A phenylalanine set in a loop, with methionines and tyrosines for neighbors, was the landmark of this site on a YdhG-like domain-containing protein from Bacillota. Its partner was a helical minibinder of 88 residues. All structures and binding effects described here were predicted, and none was measured.

Target sequence: MAFASIDDYINSLDENRKSCIYEFVAFMKTEFPKITPKICFAMPMWWVGVKMYDGYVGISAAKKHYSIHLHSEDYLSNLKNVLPKCNFGKRCINIEYGDEQTVSVVKQFVKDYFNSIL

Starting binder sequence: MDYKFAGQQLLEAARILAEIPDPKEREKHRKGVVDLAIDRIANALESGLDLDGAQEYLLERIDEISDEAQGEELAKEVIERYRRRVNQ

The predicted pose of the binder on its target:
């Protein structure tokens, strides 16, 4: 069940989850307008190059949290140092819906990461 | 339990890696692609995921992957790492 577009992905979510995802998509459009996101791994992804493994940021909604995925292990390690109480996957940080302070920090790291490799 | 979603993540990871023509370059990126697949599966699904079903889903579609042996190895690695994560 692959989504045909970013809009289709967002529209598949309930209103609580939709607003968090939409806000991040708007942030990425503002900061990196030349990168058109695409659906990969059933979620919106922004690629710095032609292939996802050249570097990426992704966002995905789960039931009780959403996740921001970063290709860079170094940037995730730095995030863990700043946000040690947050839950992390292998290449993502899990953010509770409504936790605006956490996402604000993560947005800054996403900016720094993409600016370092674009 | 939605093993179909997990199988789809396995399939997408396998396709990405099989499309890298140089085996050494493919191995260089394998960990990152597998990490992402695991994160997507773990974050999207509750405990009790039918990993045998997810593996079967991939194997039923293995001919869609240009390197079938790579796809089988990928499925084993993701399943093993996911089981290890659940047991922590």
């Amino acid at each position: 069940m692959a989504f045909a577009s970013i809009d289709d992905y967002i529209n598949s979510l309930d209103e609580n989850r939709k607003s968090c995802i939409y806000e991040f998509v708007a942030f990425m459009k503002t900061e990196f307008p030349k990168i058109t996101p695409k659906i990969c791994f059933a979620m919106p992804m922004w690629w710095v190059g032609v292939k996802m493994y050249d570097g990426y940021v992704g966002i995905s909604a789960a039931k009780k949290h959403y996740s921001i995925h970063l290709h860079s292990e170094d940037y995730l390690s730095n995030l863990k140092n700043v946000l040690p109480k947050c839950n992390f996957g292998k290449r993502c940080i899990n953010i509770e819906y409504g936790d605006e302070q956490t996402v604000s920090v993560v947005k800054q790291f996403v900016k720094d990461y993409f600016n370092s490799i674009l | 339990m939605d093993y179909k979603f997990a199988g789809q993540q396995l399939l997408e990871a396998a396709r990405i890696l099989a499309e890298i023509p140089d085996p050494k370059e493919r191995e260089k990126h394998r960990k990152g692609v597998v990490d992402l697949a695991i994160d997507r599966i773990a974050n999207a699904l509750e405990s009790g995921l039918d990993l045998d079903g997810a593996q079967e889903y991939l194997l039923e579609r293995i001919d869609e992957i240009s390197d079938e042996a790579q796809g089988e190895e990928l499925a084993k690695e993701v399943i093993e790492r996911y089981r290890r994560r659940v047991n922590q």

In the starting model, the binder's first helix laid Gln9, Glu12, Ala13 and Ile16 against that phenylalanine, target Phe41. Its second helix brought Leu36 and Arg40 to the same residue, and Asp35 and Asp39 to the target's basic loop of Gly89, Lys90 and Arg91. Each design was compared with the parent sequence, meaning the best one found up to that point.

Predicted binding to the target was improved under R85E. Arg85, in a loop near the binder's C-terminus, had only grazed target Gly89, whereas glutamate lay against target Lys90 and formed a salt bridge with it. Reversing the charge beside a basic loop probably outweighed the loss of a hydrogen bond between binder Asn43 and target Asn94. The edit was carried forward.

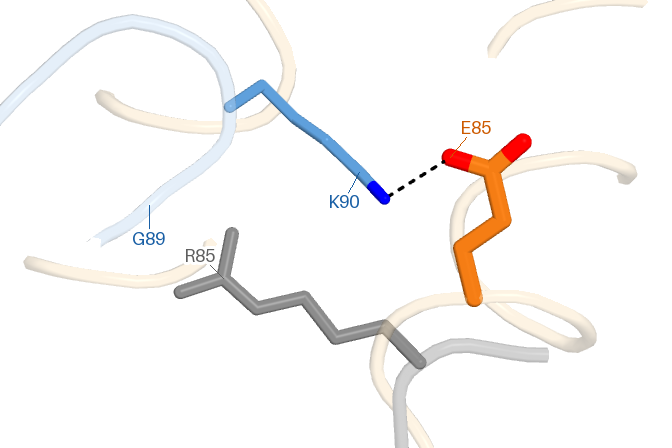
R85E beside target Gly89 and Lys90, with the old side chain in gray, the new one in orange and target residues in blue. The close-ups each come from a single predicted structure, whose polar contacts are dashed; the text follows the consensus of the predictions, so the two can differ.

The computed effect of A13L with L51R was favorable. Leucine at binder position 13 rested on target Phe41, as alanine had. In the third helix, Leu51 had made no lasting contact, but arginine reached target Gly89 and Lys90, and the adjacent binder Asp52 gained a salt bridge to that lysine. Binder Asp39 also added a hydrogen bond to the backbone of target Cys92, while binder Leu36 lost some packing. The credit could not be divided, and both edits entered the parent sequence.

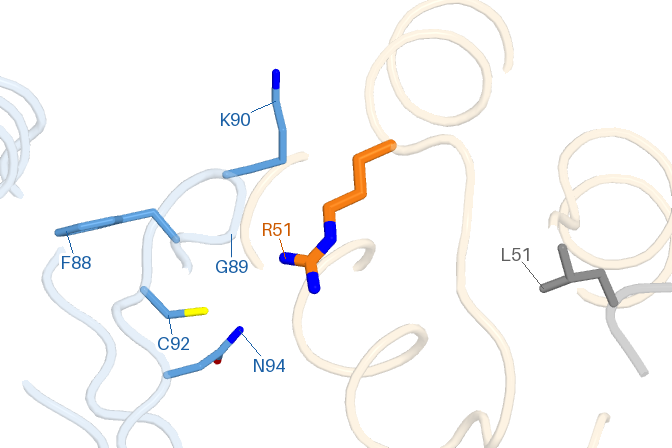
L51R near target Gly89 and Lys90, with the old binder laid onto the new pose.

The variant combining I16T, R40V and R51Q was predicted to lose much of its affinity. Binder Ile16 had lain against target Phe41, Met52 and Tyr53, while threonine met only target Lys51. Valine at position 40 touched target Phe41 but could not replace arginine's hydrogen bonds to target Ser60 and the backbone of Phe41 and Ala42. Binder Gln51 let go of the basic loop, and the whole pose shifted. Any of these losses may have contributed, and the design was dropped.

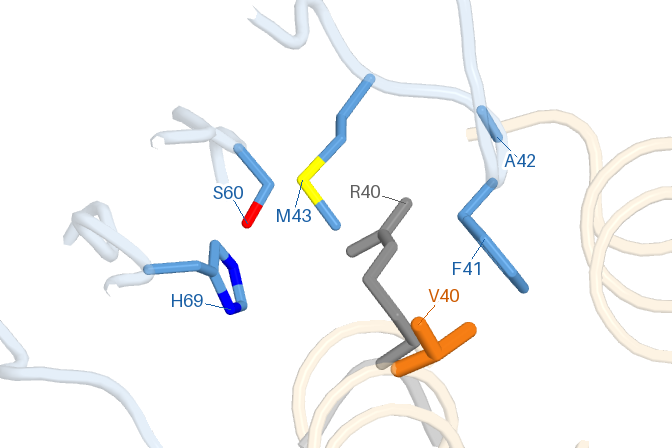
R40V among target Phe41, Ala42, Met43, Ser60 and His69.

Under L13D and G32Y, modelled binding was severely impaired. The tyrosine, in the second helix, reached target Met52, Tyr53, Tyr56 and Arg91 and hydrogen-bonded to target His71, where glycine had offered almost nothing. Binder Asp13, however, scarcely met target Phe41, and binder Gln9 and Glu12 lost their packing against it. A carboxylate beside the aromatic ring may have been costly, or the tyrosine may have wedged the first helix away. Neither edit was kept.

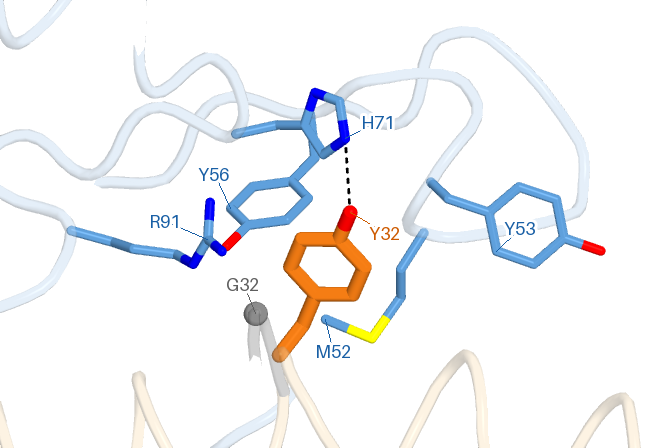
G32Y with target Met52, Tyr53, Tyr56, His71 and Arg91.

The predicted effect of L13F with D52F was detrimental. Binder Phe13 still touched target Phe41, but Phe52 gave up aspartate's salt bridge to target Lys90, and binder Arg51 came away from the basic loop. The salt bridge from binder Glu46 to target Lys63 also disappeared. Either new ring could have disturbed the fit, and the parent sequence stood.

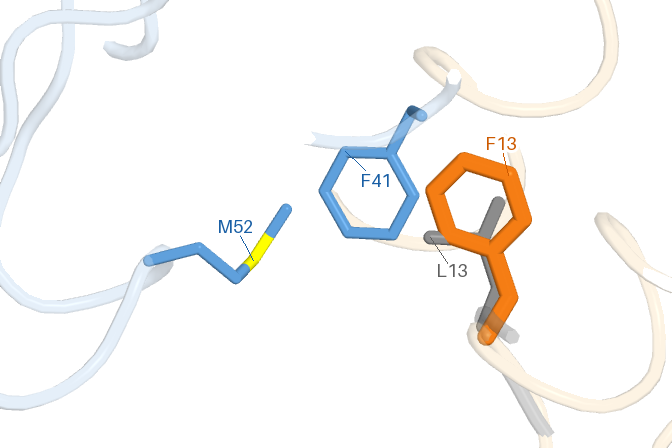
L13F beside target Phe41 and Met52.

The E46D variant was expected to keep roughly the affinity of the parent sequence. Glutamate in this binder loop had formed a salt bridge with target Lys63, which the shorter aspartate hardly reached. That ion pair apparently contributed little, as is common where water competes for the charges. The edit was not adopted.

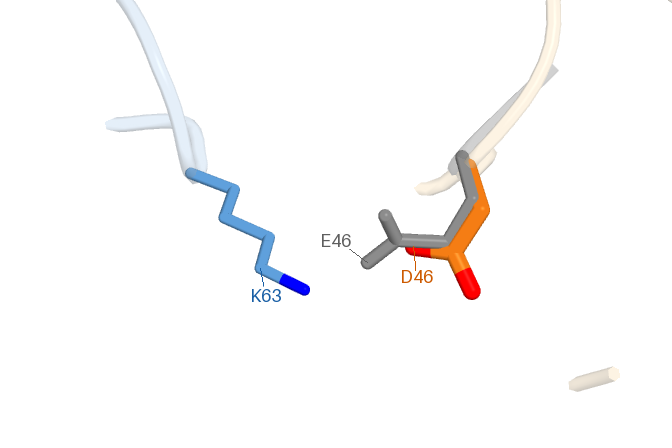
E46D beside target Lys63.

Computed binding was preserved under D52H. Histidine in the third helix lost the salt bridge to target Lys90 and retained only a glancing contact. This suggested that losing the same bridge did not by itself explain the poor result of L13F with D52F. The parent sequence kept its aspartate.

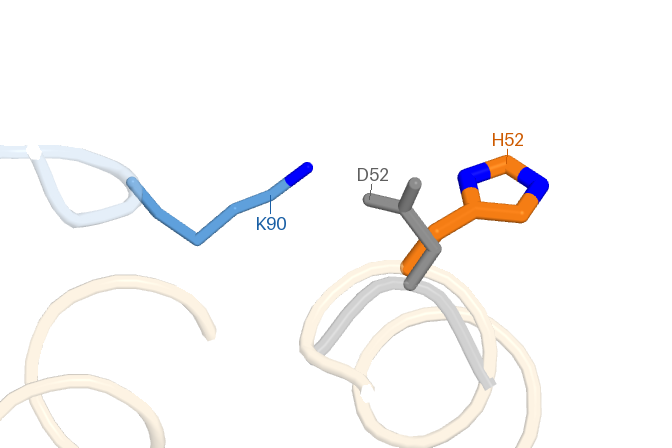
D52H beside target Lys90.

The effect of D39A on predicted binding was strongly detrimental. From the second helix, Asp39 had hydrogen-bonded to the backbone of target Lys90, Arg91 and Cys92. A carboxylate is well suited to gathering the amide groups of a loop, and alanine's methyl group cannot do so. Binder Arg40, Glu46 and Arg51 lost contacts too, as though the aspartate had held a wider region in register. The edit was discarded.

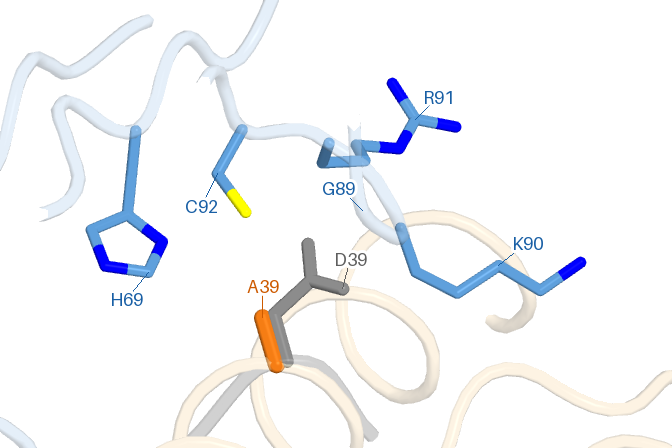
D39A with target His69, Gly89, Lys90, Arg91 and Cys92.

The R40W variant was predicted to retain about the same affinity. Tryptophan gave up arginine's hydrogen bonds to target Ala42 and Ser60, but kept the bond to the backbone of target Phe41 and lay against that residue. A positive charge therefore seemed dispensable here, at least when a large hydrogen-bond donor took its place. Arginine remained in the parent sequence.

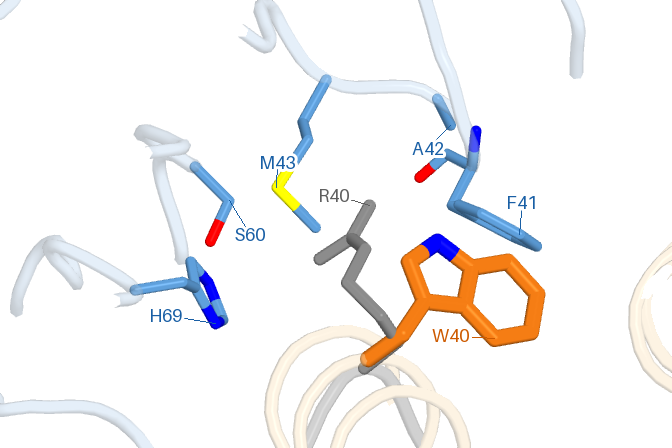
R40W among target Phe41, Ala42, Met43, Ser60 and His69.

Under N43S and Q88L, predicted binding was greatly impaired. Asn43, in the binder's second helix, had hydrogen-bonded to target Ser60 and Ser67, while the shorter serine merely brushed target Ala61 and Ala62. Binder Asp39 also lost its bond to target Cys92. The binder's terminal residue stayed clear of the target as either glutamine or leucine, making N43S the likelier cause, though it was not tested alone. Both edits were set aside.

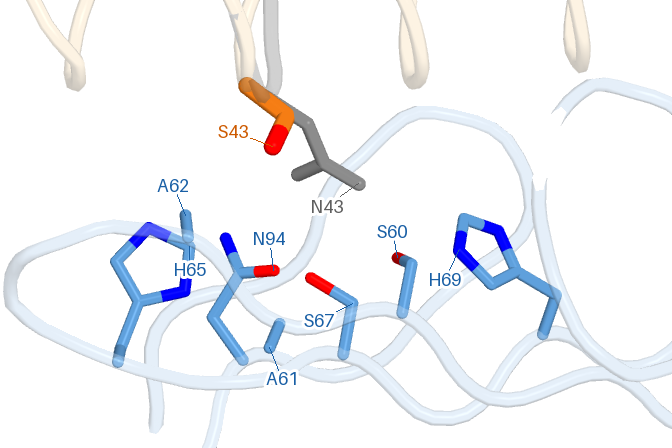
N43S near target Ser60, Ala61, Ala62 and Ser67.

The computed effect of D39Q was highly unfavorable. The variant could not be placed reliably on the target, so its contacts were unknown. Glutamine can form hydrogen bonds, but it is neutral and longer than aspartate. Together with the alanine result, this implied that the backbone of target Lys90 through Cys92 required aspartate's charge, its reach, or both. Binder Asp39 was retained.

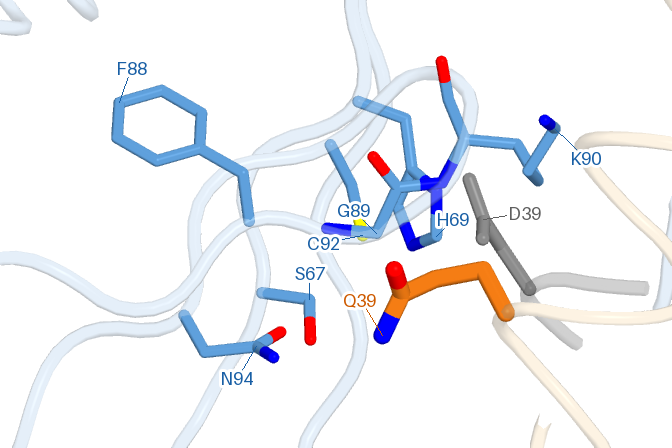
D39Q near target Gly89, Lys90 and Cys92, with the variant laid onto the earlier design's pose.

The I20W variant was predicted to lose affinity. Isoleucine, in the loop after the first helix, had rested on target Tyr53, and tryptophan kept that contact while adding target Lys51. The contacts did not explain the decline, although the bulky ring may have suited the binder's loop poorly. The edit was not kept.

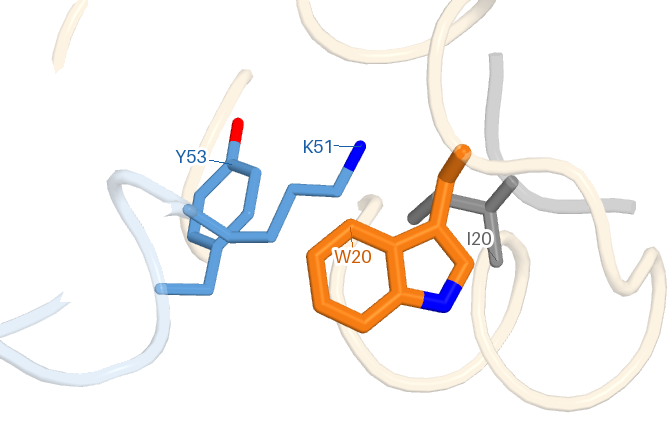
I20W beside target Lys51 and Tyr53.

Modelled binding was preserved under L36I. Both isomers reached from the second helix to target Phe41, Met52 and Tyr56, with small gains and losses nearby. This hydrophobic patch seemed to tolerate a change in branching when size and nonpolar character were conserved. Leucine stayed.

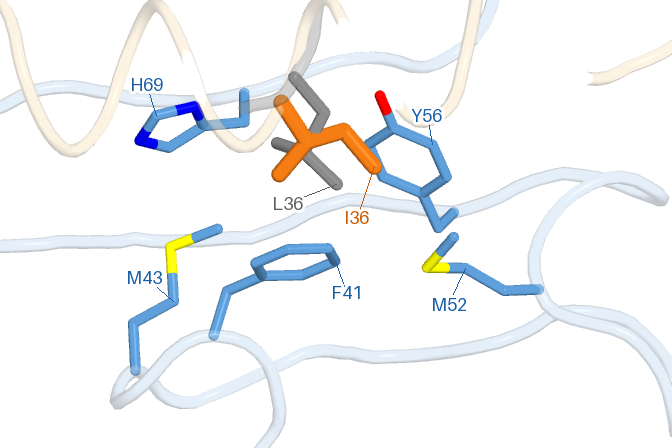
L36I among target Phe41, Met43, Met52, Tyr56 and His69.

The predicted effect of Q9L was neutral. Leucine in the first helix leaned on target Phe41 just as glutamine had, so greater hydrophobicity alone brought no evident benefit. Binder Arg40 lost its hydrogen bond to target Ser60 without apparent cost. The parent sequence was unchanged.

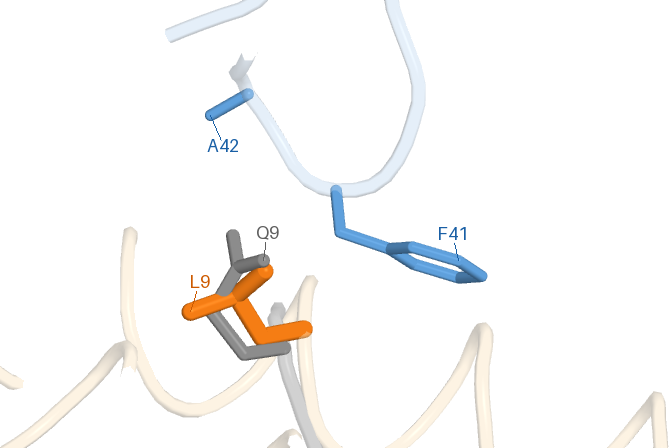
Q9L beside target Phe41 and Ala42.

The E12V variant was expected to suffer a large loss of affinity. Binder Glu12 had both touched target Phe41 and hydrogen-bonded to its backbone, and valine kept only the packing. Binder Ile16, Asp39 and Arg51 also lost contacts. The missing bond was a plausible cause, perhaps compounded by the poor fit of a beta-branched residue in a helix. The edit was rejected.

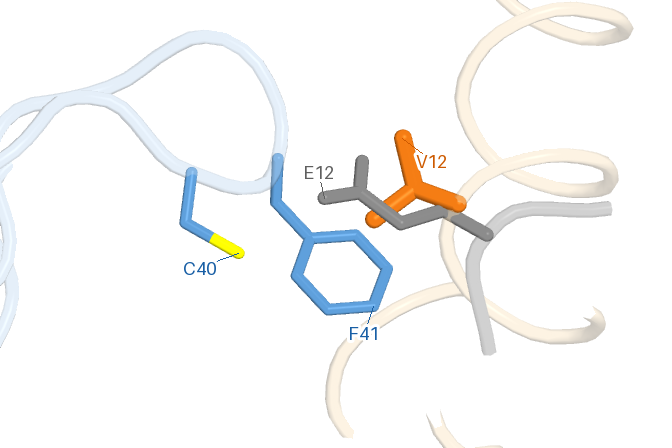
E12V beside target Cys40 and Phe41.

Predicted binding was improved under S66T. Neither serine nor threonine in this binder loop made lasting contact with the target. Elsewhere, binder Glu12, Leu36 and Arg40 gained packing against target Cys40, His69 and Phe41, respectively, while hydrogen bonds to target Ser60 were lost. An indirect effect on the binder's fold was possible, but the contacts gave no clear explanation. Thr66 joined the parent sequence.

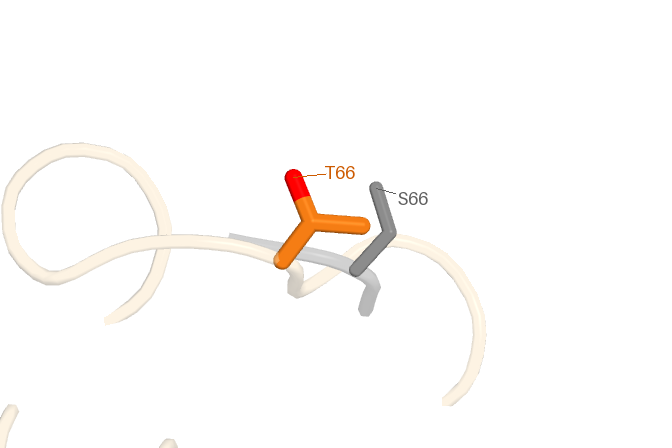
S66T, with no target residue near enough to be drawn.

The combined effect of Q9M, L13A and E46D on computed binding was favorable. Binder Met9 and the restored Ala13 both lay against target Phe41, and in this model Asp46 kept the salt bridge to target Lys63. Binder Leu36 gained contact with target Met43, while binder Arg40 lost its packing against target Phe41. A flexible methionine one turn from a small alanine may have fitted the ring better, but no edit was isolated in this background. The return to alanine did suggest that Leu13 had not been essential. All three edits were carried forward.

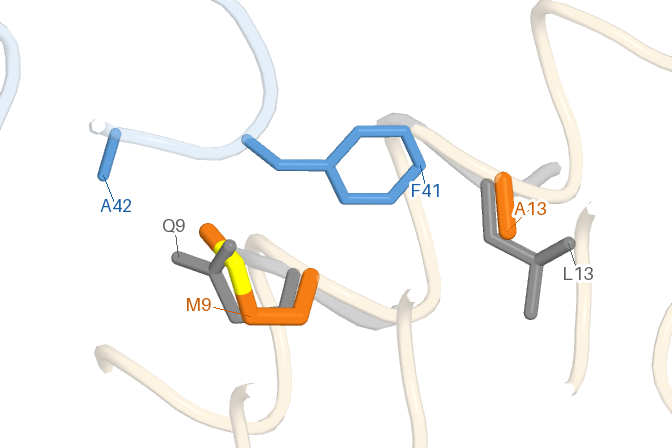
Q9M and L13A beside target Phe41 and Ala42.

The H29R variant was predicted to keep the affinity of the parent sequence. Arginine in the second helix preserved histidine's contact with target Tyr53, adding a hydrogen bond to its backbone and a salt bridge to target Asp54. The cost of desolvating and ordering a long side chain may have cancelled those gains. The edit was not taken up.

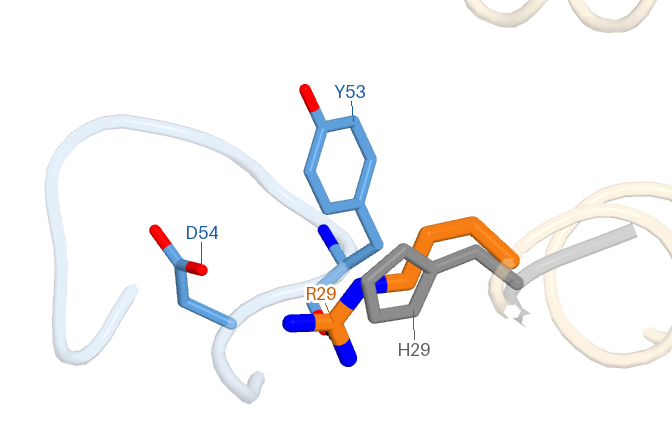
H29R beside target Tyr53 and Asp54.

Computed binding was preserved under R51A. Alanine still touched target Lys90, though no longer Gly89, and binder Asn43 gained a hydrogen bond to target His65. Arginine's charge and length thus seemed unnecessary at this position, which cautioned against crediting them for the earlier gain from A13L with L51R. The parent sequence kept Arg51.

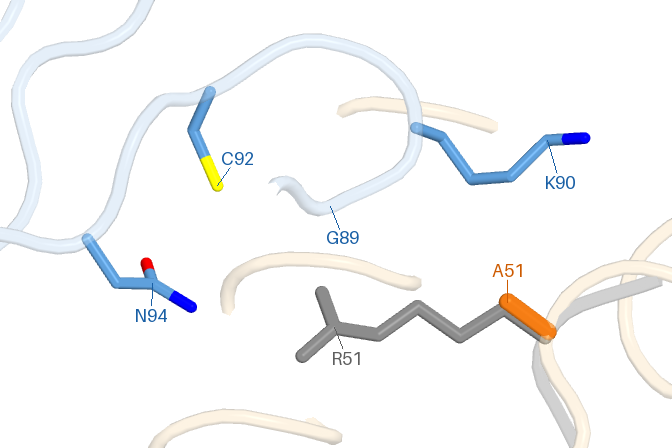
R51A near target Gly89, Lys90, Cys92 and Asn94.

The best design overall was the one produced by Q9M, L13A and E46D, and it differed from the start by Q9M, E46D, L51R, S66T and R85E. Its predicted binding was far better than that of the starting binder, and its interface was modelled with confidence.

Final binder sequence: MDYKFAGQMLLEAARILAEIPDPKEREKHRKGVVDLAIDRIANALDSGLDRDGAQEYLLERIDEITDEAQGEELAKEVIERYRREVNQ

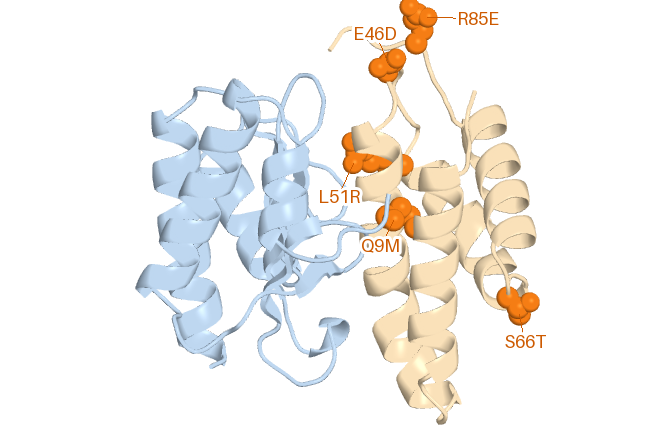
The whole final complex, with the target in pale blue, the binder in pale orange and side chains that differ from the start as orange spheres.

Above all, the predictions favored side chains that hydrogen-bonded to the backbone of the target's loops: binder Asp39 at target Lys90 through Cys92, and binder Glu12 at target Phe41. They accepted a large donor, arginine or tryptophan, at binder position 40, and probably preferred asparagine at 43, facing target Ser67. Around target Phe41, Met52 and Tyr53 they favored nonpolar packing of modest bulk, supplied by binder Met9, Ala13, Ile16, Ile20 and either leucine or isoleucine at 36. Near the basic loop, glutamate served better than arginine at binder position 85, while positions 29, 46, 51 and 52 tolerated single edits that made or broke peripheral contacts. The changes to avoid were replacing Asp39, placing valine at 12 and placing tryptophan at 20. On the less direct evidence of combined edits, the predictions also disfavored short side chains at 16, 40 and 43, aspartate at 13 with tyrosine at 32, and phenylalanines at 13 and 52 together.